The target is the ParE toxin of a type II toxin-antitoxin system (parDE) from Chitinophagaceae.

Target sequence: MQINYTTDAFYALIQLVNYIESKNTQGAGLRWLSRFEKFLERKLKSASQIKLCNNIAFQQLNLRCIYFNEWIVAFSVYEDSVLIEALLHKSRISD

Starting antibody Fv, with VH and VL each numbered sequentially: VH: EVKLVESGGGLVQPGGSLSLSCAASGFAFEFYYMTWVRQPPGKALEWLALIRNIFDDGTTEYSASVKGRFTISRDNSQSILYLQMNALRAEDSATYYCTRLFIVGSPFYYWGQGTTLTVSS VL: DIQMTQSPASLSVSVGETVTITCRATKNVGIYLAWYQQKQGRSPQLLVYAANSLADGVPSRFSGSGSGTQFSLRINSLQSEDFGNYYCQHPYSDIATFGGGTKLEIK

Structure prediction before any mutation:
Amino acid sequence: MQINYTTDAFYALIQLVNYIESKNTQGAGLRWLSRFEKFLERKLKSASQIKLCNNIAFQQLNLRCIYFNEWIVAFSVYEDSVLIEALLHKSRISD
Amino acid sequence: EVKLVESGGGLVQPGGSLSLSCAASGFAFEFYYMTWVRQPPGKALEWLALIRNIFDDGTTEYSASVKGRFTISRDNSQSILYLQMNALRAEDSATYYCTRLFIVGSPFYYWGQGTTLTVSS
Amino acid sequence: DIQMTQSPASLSVSVGETVTITCRATKNVGIYLAWYQQKQGRSPQLLVYAANSLADGVPSRFSGSGSGTQFSLRINSLQSEDFGNYYCQHPYSDIATFGGGTKLEIK
């Protein structure tokens, strides 16, 4: 299963890792990224079986959601890949 | 799976030129910084050059040892990294590796198998 | 530019021993220091990042420590597969810099 990102979603990931790094002990962002990547690899093995997001706007876009700590990962499923379309804090939406 | 494959190495005379390629797959190539690192036979690793991602407009950096002679470039549509090497010298003889970098401070986690350049008369 | 000085340049030891390799930076690099293992004829492999964080799949007998300008890689209970070359590296902030390497040989 290949994991792809939209440009905006990947930029959000870069900004989040840099933010965690700037607000915590040095190396925290790098360790967070390592855990996040493992989480994606594990969860998205069964990406087509994951339910649509509870958020109505994301449902209308046919997006599925998974949760990593306080973060929502919204994605689309294709034949041999997934496309991560948003990465955002769960306080920003209900899902 | 992240995969990097270098190619284009060979035998070149001093003063000659050669272009190396690094084919990337398994990740969104354009979102990452890319680097070249070389290793002369039996010697230490040496970082050579970096090219930034699309968010930093593909800007470049070079080590002093190659600045002015080597040019790093990328084709994001084909996911290929290049190293154009001009004015080659005997001390440029090495195995050349490409690596991927996520952000400032990230380690070089993924390496290709390397491609070997020999510069001799 | 930041220079990285590794010591020792080479070390001859037996399986089961504990070794420590050191790396010194000419400027404060915080904790941004990585360690790589390279077996003969192979590409380097990441062992440690951010001074003391083990890369995925690396055995717990490896550990990194240090901050600022002084760093160490420790290998407890050496195994036959641990022989090879070891490099420290300050990852990119402006320019990435590798140490000169340490060759770890079987006695």

Every structure and binding outcome here is a computed prediction, and none has been measured.

Problem: VH F31 in CDR-H1 rests on target Y5, T6, T7 and F10, and VH F55 in CDR-H2 on T7, Y11 and I14. Is the F31G, F55L variant predicted to bind worse than the starting Fv, our working design?

Solution: Yes, far worse, so neither swap stays. No reliable pose emerges. Removing two rings probably strips away hydrophobic packing, though their shares cannot be separated.

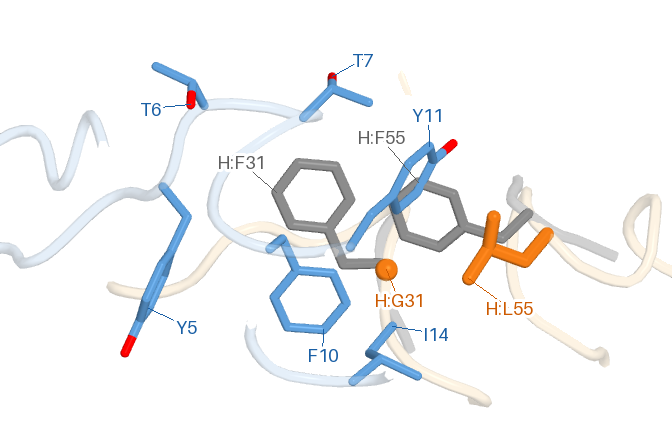
VH F31G and F55L by target T7, F10 and Y11, with old side chains gray, new ones orange and target residues blue. Here and below, any dashes link polar atoms that lie close in one sampled model; only those that persist from model to model count as bonds in the text.

Problem: VL A50 in CDR-L2 grazes target G27, L30 and R31. A50R: keep or toss, for predicted binding?

Solution: Toss; modelled binding worsens greatly, and the pose is uncertain. Arginine may be too bulky here, and would put positive charge near target R31.

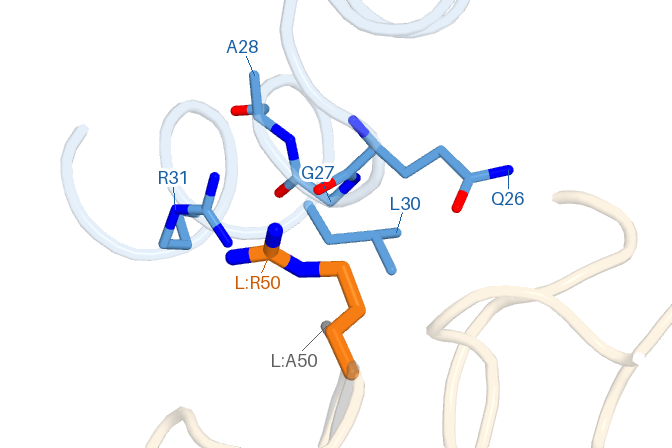
VL A50R, laid onto the earlier pose, by target G27, L30 and R31.

Problem: VH I103 in CDR-H3 lies against target L30. Would I103L be expected to raise or lower binding?

Solution: Neither; it likely stays about level, and the swap is not adopted. Leucine meets target I14 instead, apparently trading one hydrophobic contact for another.

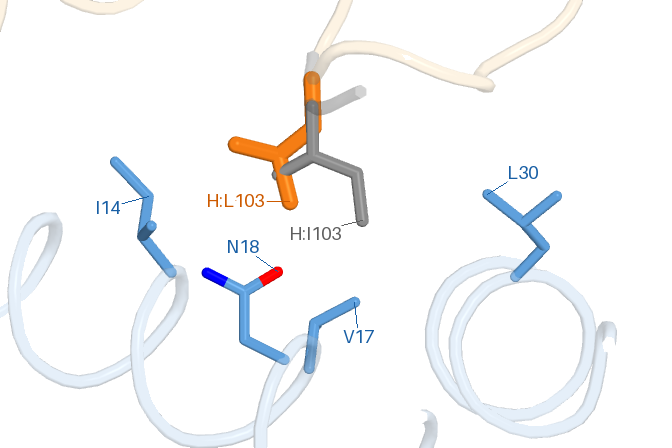
VH I103L by target I14 and L30.

Problem: VH I54 in CDR-H2 brushes target T7, while framework residue VL Y49 covers L30 and R31. Is predicted binding impaired by VH I54V with VL Y49S?

Solution: Yes, severely, and both are dropped. The complex cannot be placed with confidence. Losing the broad tyrosine ring is a plausible cause, but the valine may contribute.

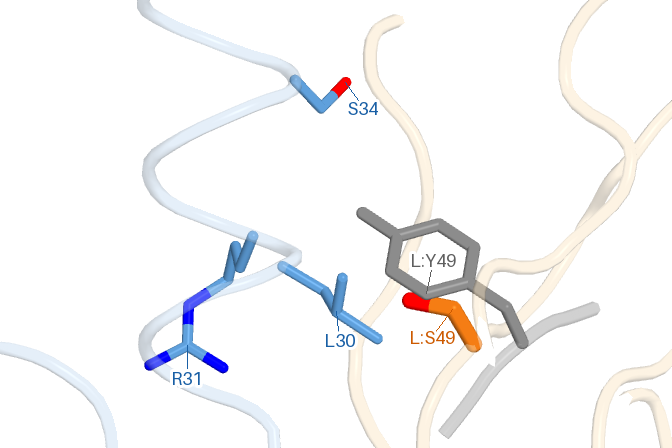
VL Y49S by target L30, R31 and S34.

Problem: VH N53 in CDR-H2 just reaches target I14, and VH I103 sits on L30. Is the N53I, I103L variant expected to bind worse?

Solution: Yes, much worse, so both go. No dependable pose is found. Since I103L alone is neutral, suspicion falls on N53I or the pairing; the asparagine may help shape its loop.

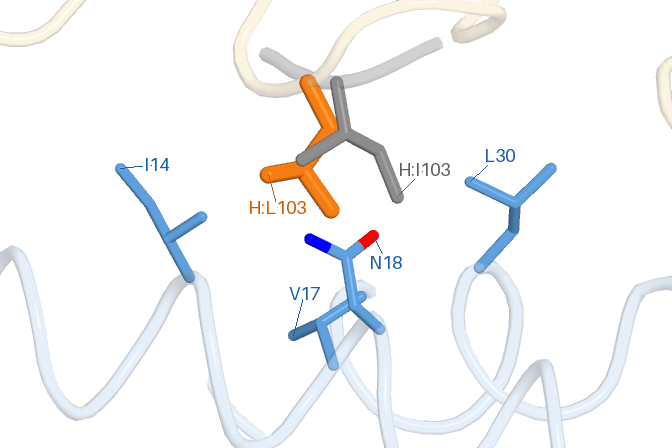
VH I103L, laid onto the earlier pose, by target I14 and L30.

Problem: VL P91 in CDR-L3 has no consistent contact with the target. P91T: keep or toss, going by computed binding?

Solution: Keep; predicted binding improves, and P91T joins the working design. Threonine has no consistent target contact either, so contacts do not explain the gain. Replacing the rigid proline might let nearby loops settle differently.

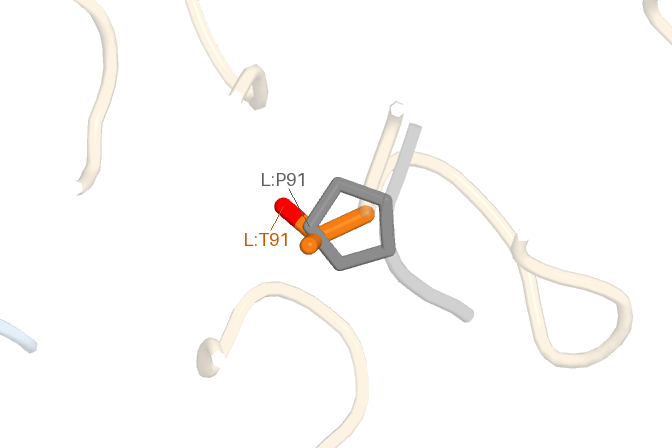
VL P91T, with no target residue close enough to draw.

Problem: VH F31 spans target Y5, T6, T7 and F10, where a strand leads into a helix. Would F31L be expected to raise or lower binding?

Solution: Lower it, most likely, so F31 stays. Leucine holds only F10, and VH I103 loses its packing on target L30. The patch seems to suit the particular shape of a phenyl ring.

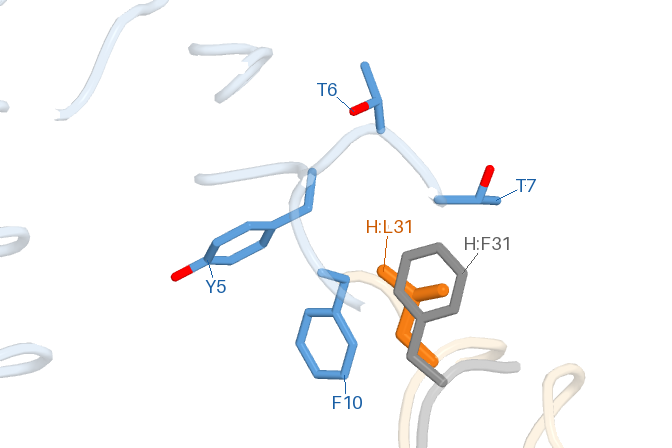
VH F31L by target Y5, T6, T7 and F10.

Problem: VH F55 leans on target T7, Y11 and I14. VL S53 in CDR-L2 lies against target R31 and hydrogen-bonds to it. Is modelled binding impaired by VH F55I with VL S53R?

Solution: Yes, greatly, and neither is kept. The pose is unreliable. Isoleucine may cover the helix poorly, the new arginine may repel R31, or both.

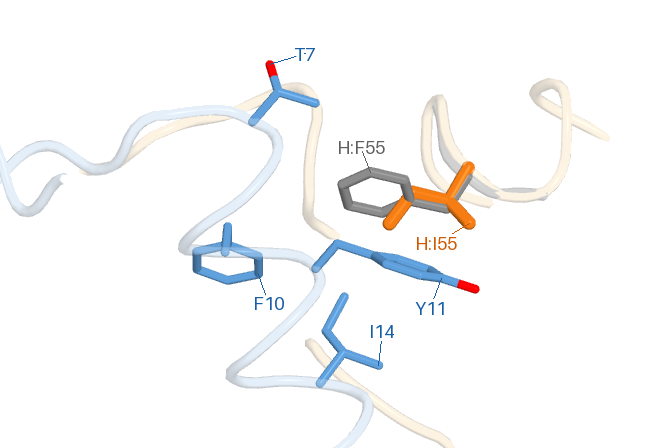
VH F55I, laid onto the earlier pose, by target T7, Y11 and I14.

Problem: VH I54 skims target T7, and its neighbor F55 meets T7, Y11 and I14. Is the I54Q, F55L variant predicted to bind worse?

Solution: Yes, far worse; both are discarded. Q54 has no stable contact, and L55 only grazes T7. VH F102 loses target V17, and VL Y32 loses its packing on E21 and Q26. A new backbone hydrogen bond from VH F27 to target Q2 and a salt bridge from VH R100 to target E37 suggest a shifted, poorer fit.

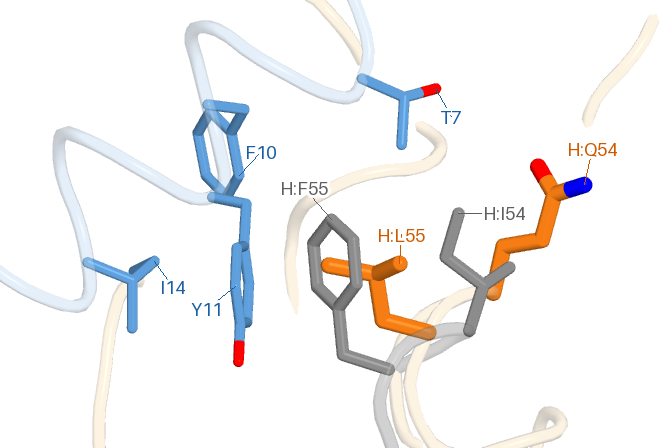
VH I54Q and F55L by target T7, Y11 and I14.

Problem: VH N53 lightly touches target I14, which VH F55 covers along with T7 and Y11. N53T with F55L: keep or toss, for expected binding?

Solution: Toss; predicted binding falls sharply. T53 makes no lasting contact, and L55 merely brushes T7, F10 and I14, although the VH R100 bridge to target E37 reappears. Losing the ring at 55 is a recurring suspect, but it is never tested alone.

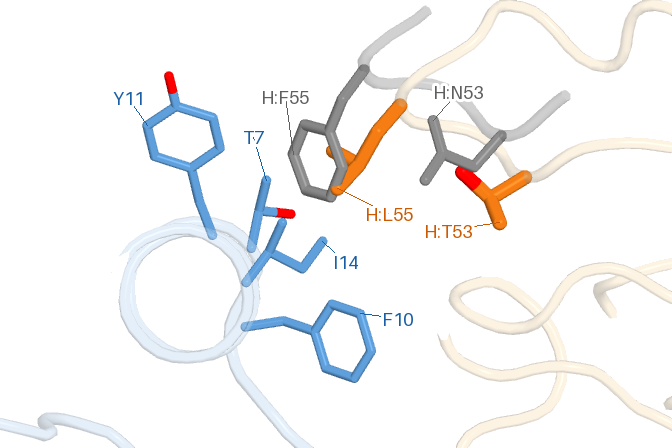
VH N53T and F55L by target T7, F10 and I14.

Problem: VH S106 in CDR-H3 grazes target L30. VL I31 in CDR-L1 rests on target Q26 and makes a backbone hydrogen bond to it. Would VH S106F with VL I31E be expected to raise or lower binding?

Solution: Raise it, most likely, and both enter the working design. F106 nestles against target V17, L30 and L33, while VH I103 and VL Y32 give up packing on L30. E31 retains only the hydrogen bond. Covering that hydrophobic patch plausibly helps, though neither swap is isolated.

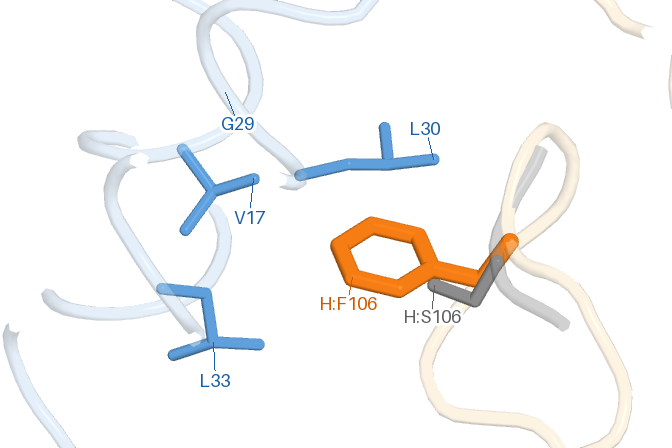
VH S106F by target V17, L30 and L33.

Problem: VH Y32 in CDR-H1 sits against target F10, and VH P107 in CDR-H3 brushes L30. Is predicted binding impaired by Y32K with P107F?

Solution: Yes, heavily, so both are left behind. No trustworthy pose results. Lysine may be a poor partner for F10, and replacing the proline may distort or crowd CDR-H3.

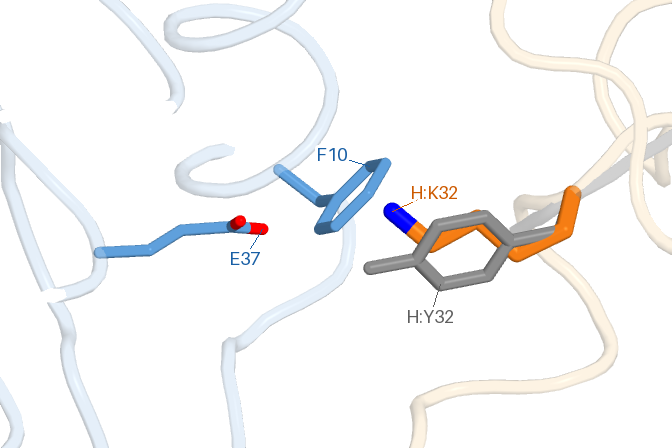
VH Y32K, laid onto the earlier pose, by target F10 and E37.

Problem: VL E31 makes a backbone hydrogen bond to target Q26, and VL N52 in CDR-L2 just touches target R31. Is the E31V, N52D variant expected to bind worse?

Solution: No, better, and the working design takes both. V31 keeps the bond and restores packing on Q26. D52 still only grazes R31, though its negative charge may complement the arginine. Either swap could be responsible.

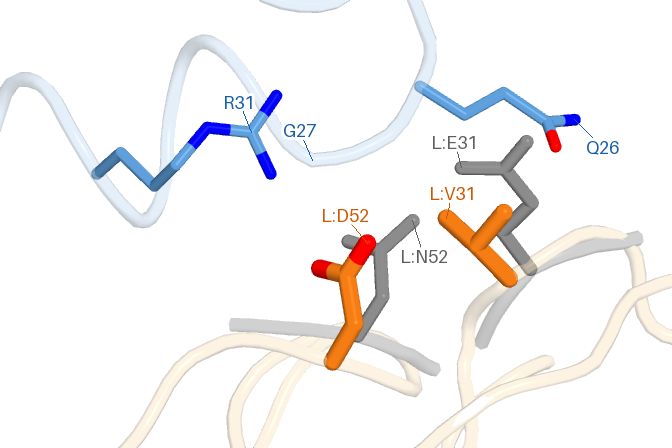
VL E31V and N52D by target Q26, G27 and R31.

Problem: VL Y49 lies across target L30 and R31. Y49D: keep or toss, for modelled binding?

Solution: Toss; predicted binding is much poorer. Aspartate forms no persistent contact, even with R31 to attract it. As the design containing Y49S also suggests, this site probably needs a broad side chain against the leucine and the arginine's nonpolar stem.

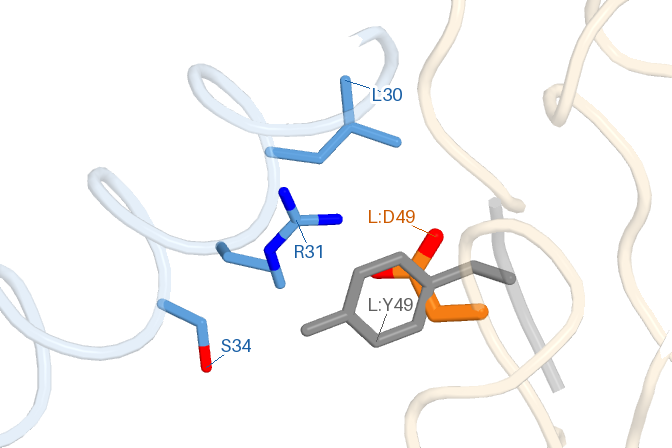
VL Y49D by target L30, R31 and S34.

Problem: VH F31 now contacts target Y5, T7 and F10. Would F31W be expected to raise or lower binding?

Solution: Lower it greatly, most likely, so the swap is rejected. Tryptophan reaches all three plus T6, but VH F102 in CDR-H3 loses target L13. The larger ring may nudge the interface out of register, though contacts hardly explain so large a drop.

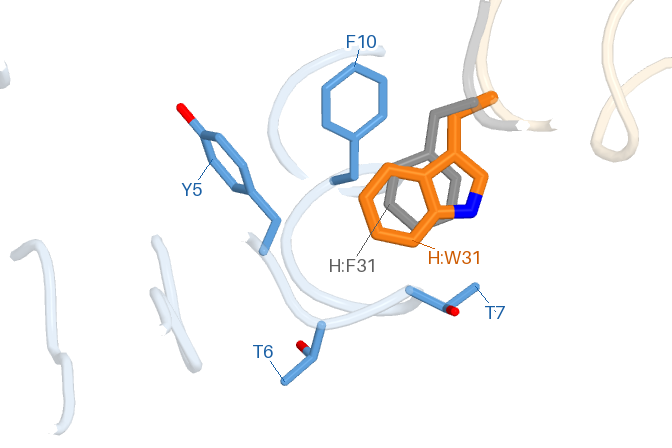
VH F31W by target Y5, T6, T7 and F10.

Problem: With VH F31 still against target Y5, T7 and F10, is computed binding impaired by F31V?

Solution: Yes, badly, and phenylalanine remains. Valine reaches only F10. With leucine and tryptophan also faring worse, the site appears to need a close match in size and shape.

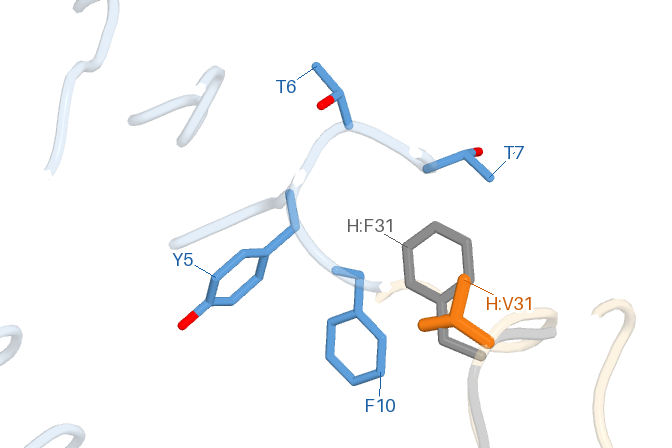
VH F31V by target Y5, T7 and F10.

Problem: VH G105 in CDR-H3 skims target L30, while VH F106 covers V17, L30 and L33. Is the G105L, F106S variant predicted to bind worse?

Solution: No, about equally, and the working design is unchanged. S106 only grazes L30, but L105 rests on target E21 and VH I103 regains L30. These contacts may offset the lost ring.

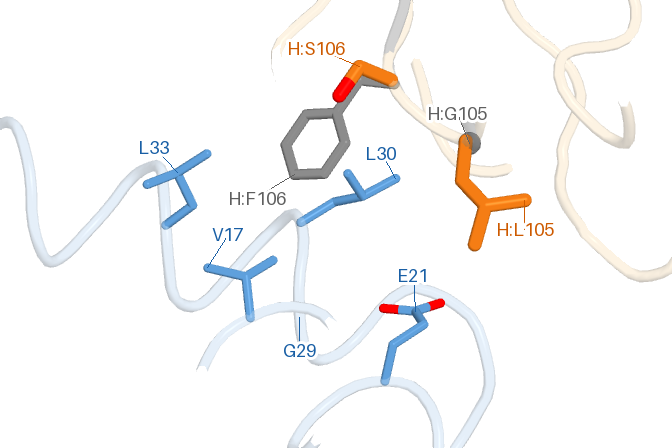
VH G105L and F106S by target V17, E21, L30 and L33.

The best design overall carries VH S106F and VL I31V, N52D and P91T. It has a confidently modelled interface and is predicted to bind far better than the start.

Final sequence: VH: EVKLVESGGGLVQPGGSLSLSCAASGFAFEFYYMTWVRQPPGKALEWLALIRNIFDDGTTEYSASVKGRFTISRDNSQSILYLQMNALRAEDSATYYCTRLFIVGFPFYYWGQGTTLTVSS VL: DIQMTQSPASLSVSVGETVTITCRATKNVGVYLAWYQQKQGRSPQLLVYAADSLADGVPSRFSGSGSGTQFSLRINSLQSEDFGNYYCQHTYSDIATFGGGTKLEIK

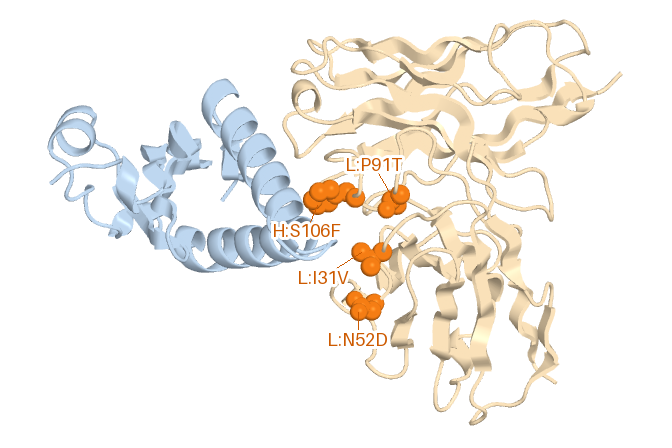
The final complex, with the target pale blue, the binder pale orange and side chains that differ from the start as orange spheres.

For this target, the predictions favor aromatic side chains spread over its largely hydrophobic helical face. VH F31 fits target Y5, T7 and F10, with VH Y32 also on F10. VH F55 covers T7, Y11 and I14, and VH F102 spans F10, L13, I14, V17 and L33. VH F106 adds cover on V17, L30 and L33, although other CDR-H3 packing can apparently stand in for it. VL Y49 supplies a broad ring against L30 and R31.

Around that core, the favored design has a backbone hydrogen bond and compact nonpolar packing from VL V31 to target Q26, a hydrogen bond from VL Y32 to E21, and a salt bridge from VL D56 to K38. It also has aspartate at VL 52, near R31, and threonine at VL 91, which seems to act indirectly.

The predictions argue against smaller or larger replacements for VH F31, small polar residues at VL 49 and arginine at VL 50. From paired swaps only, they also caution against altering VH 53 to 55, VH Y32 or VH P107, and against arginine at VL 53.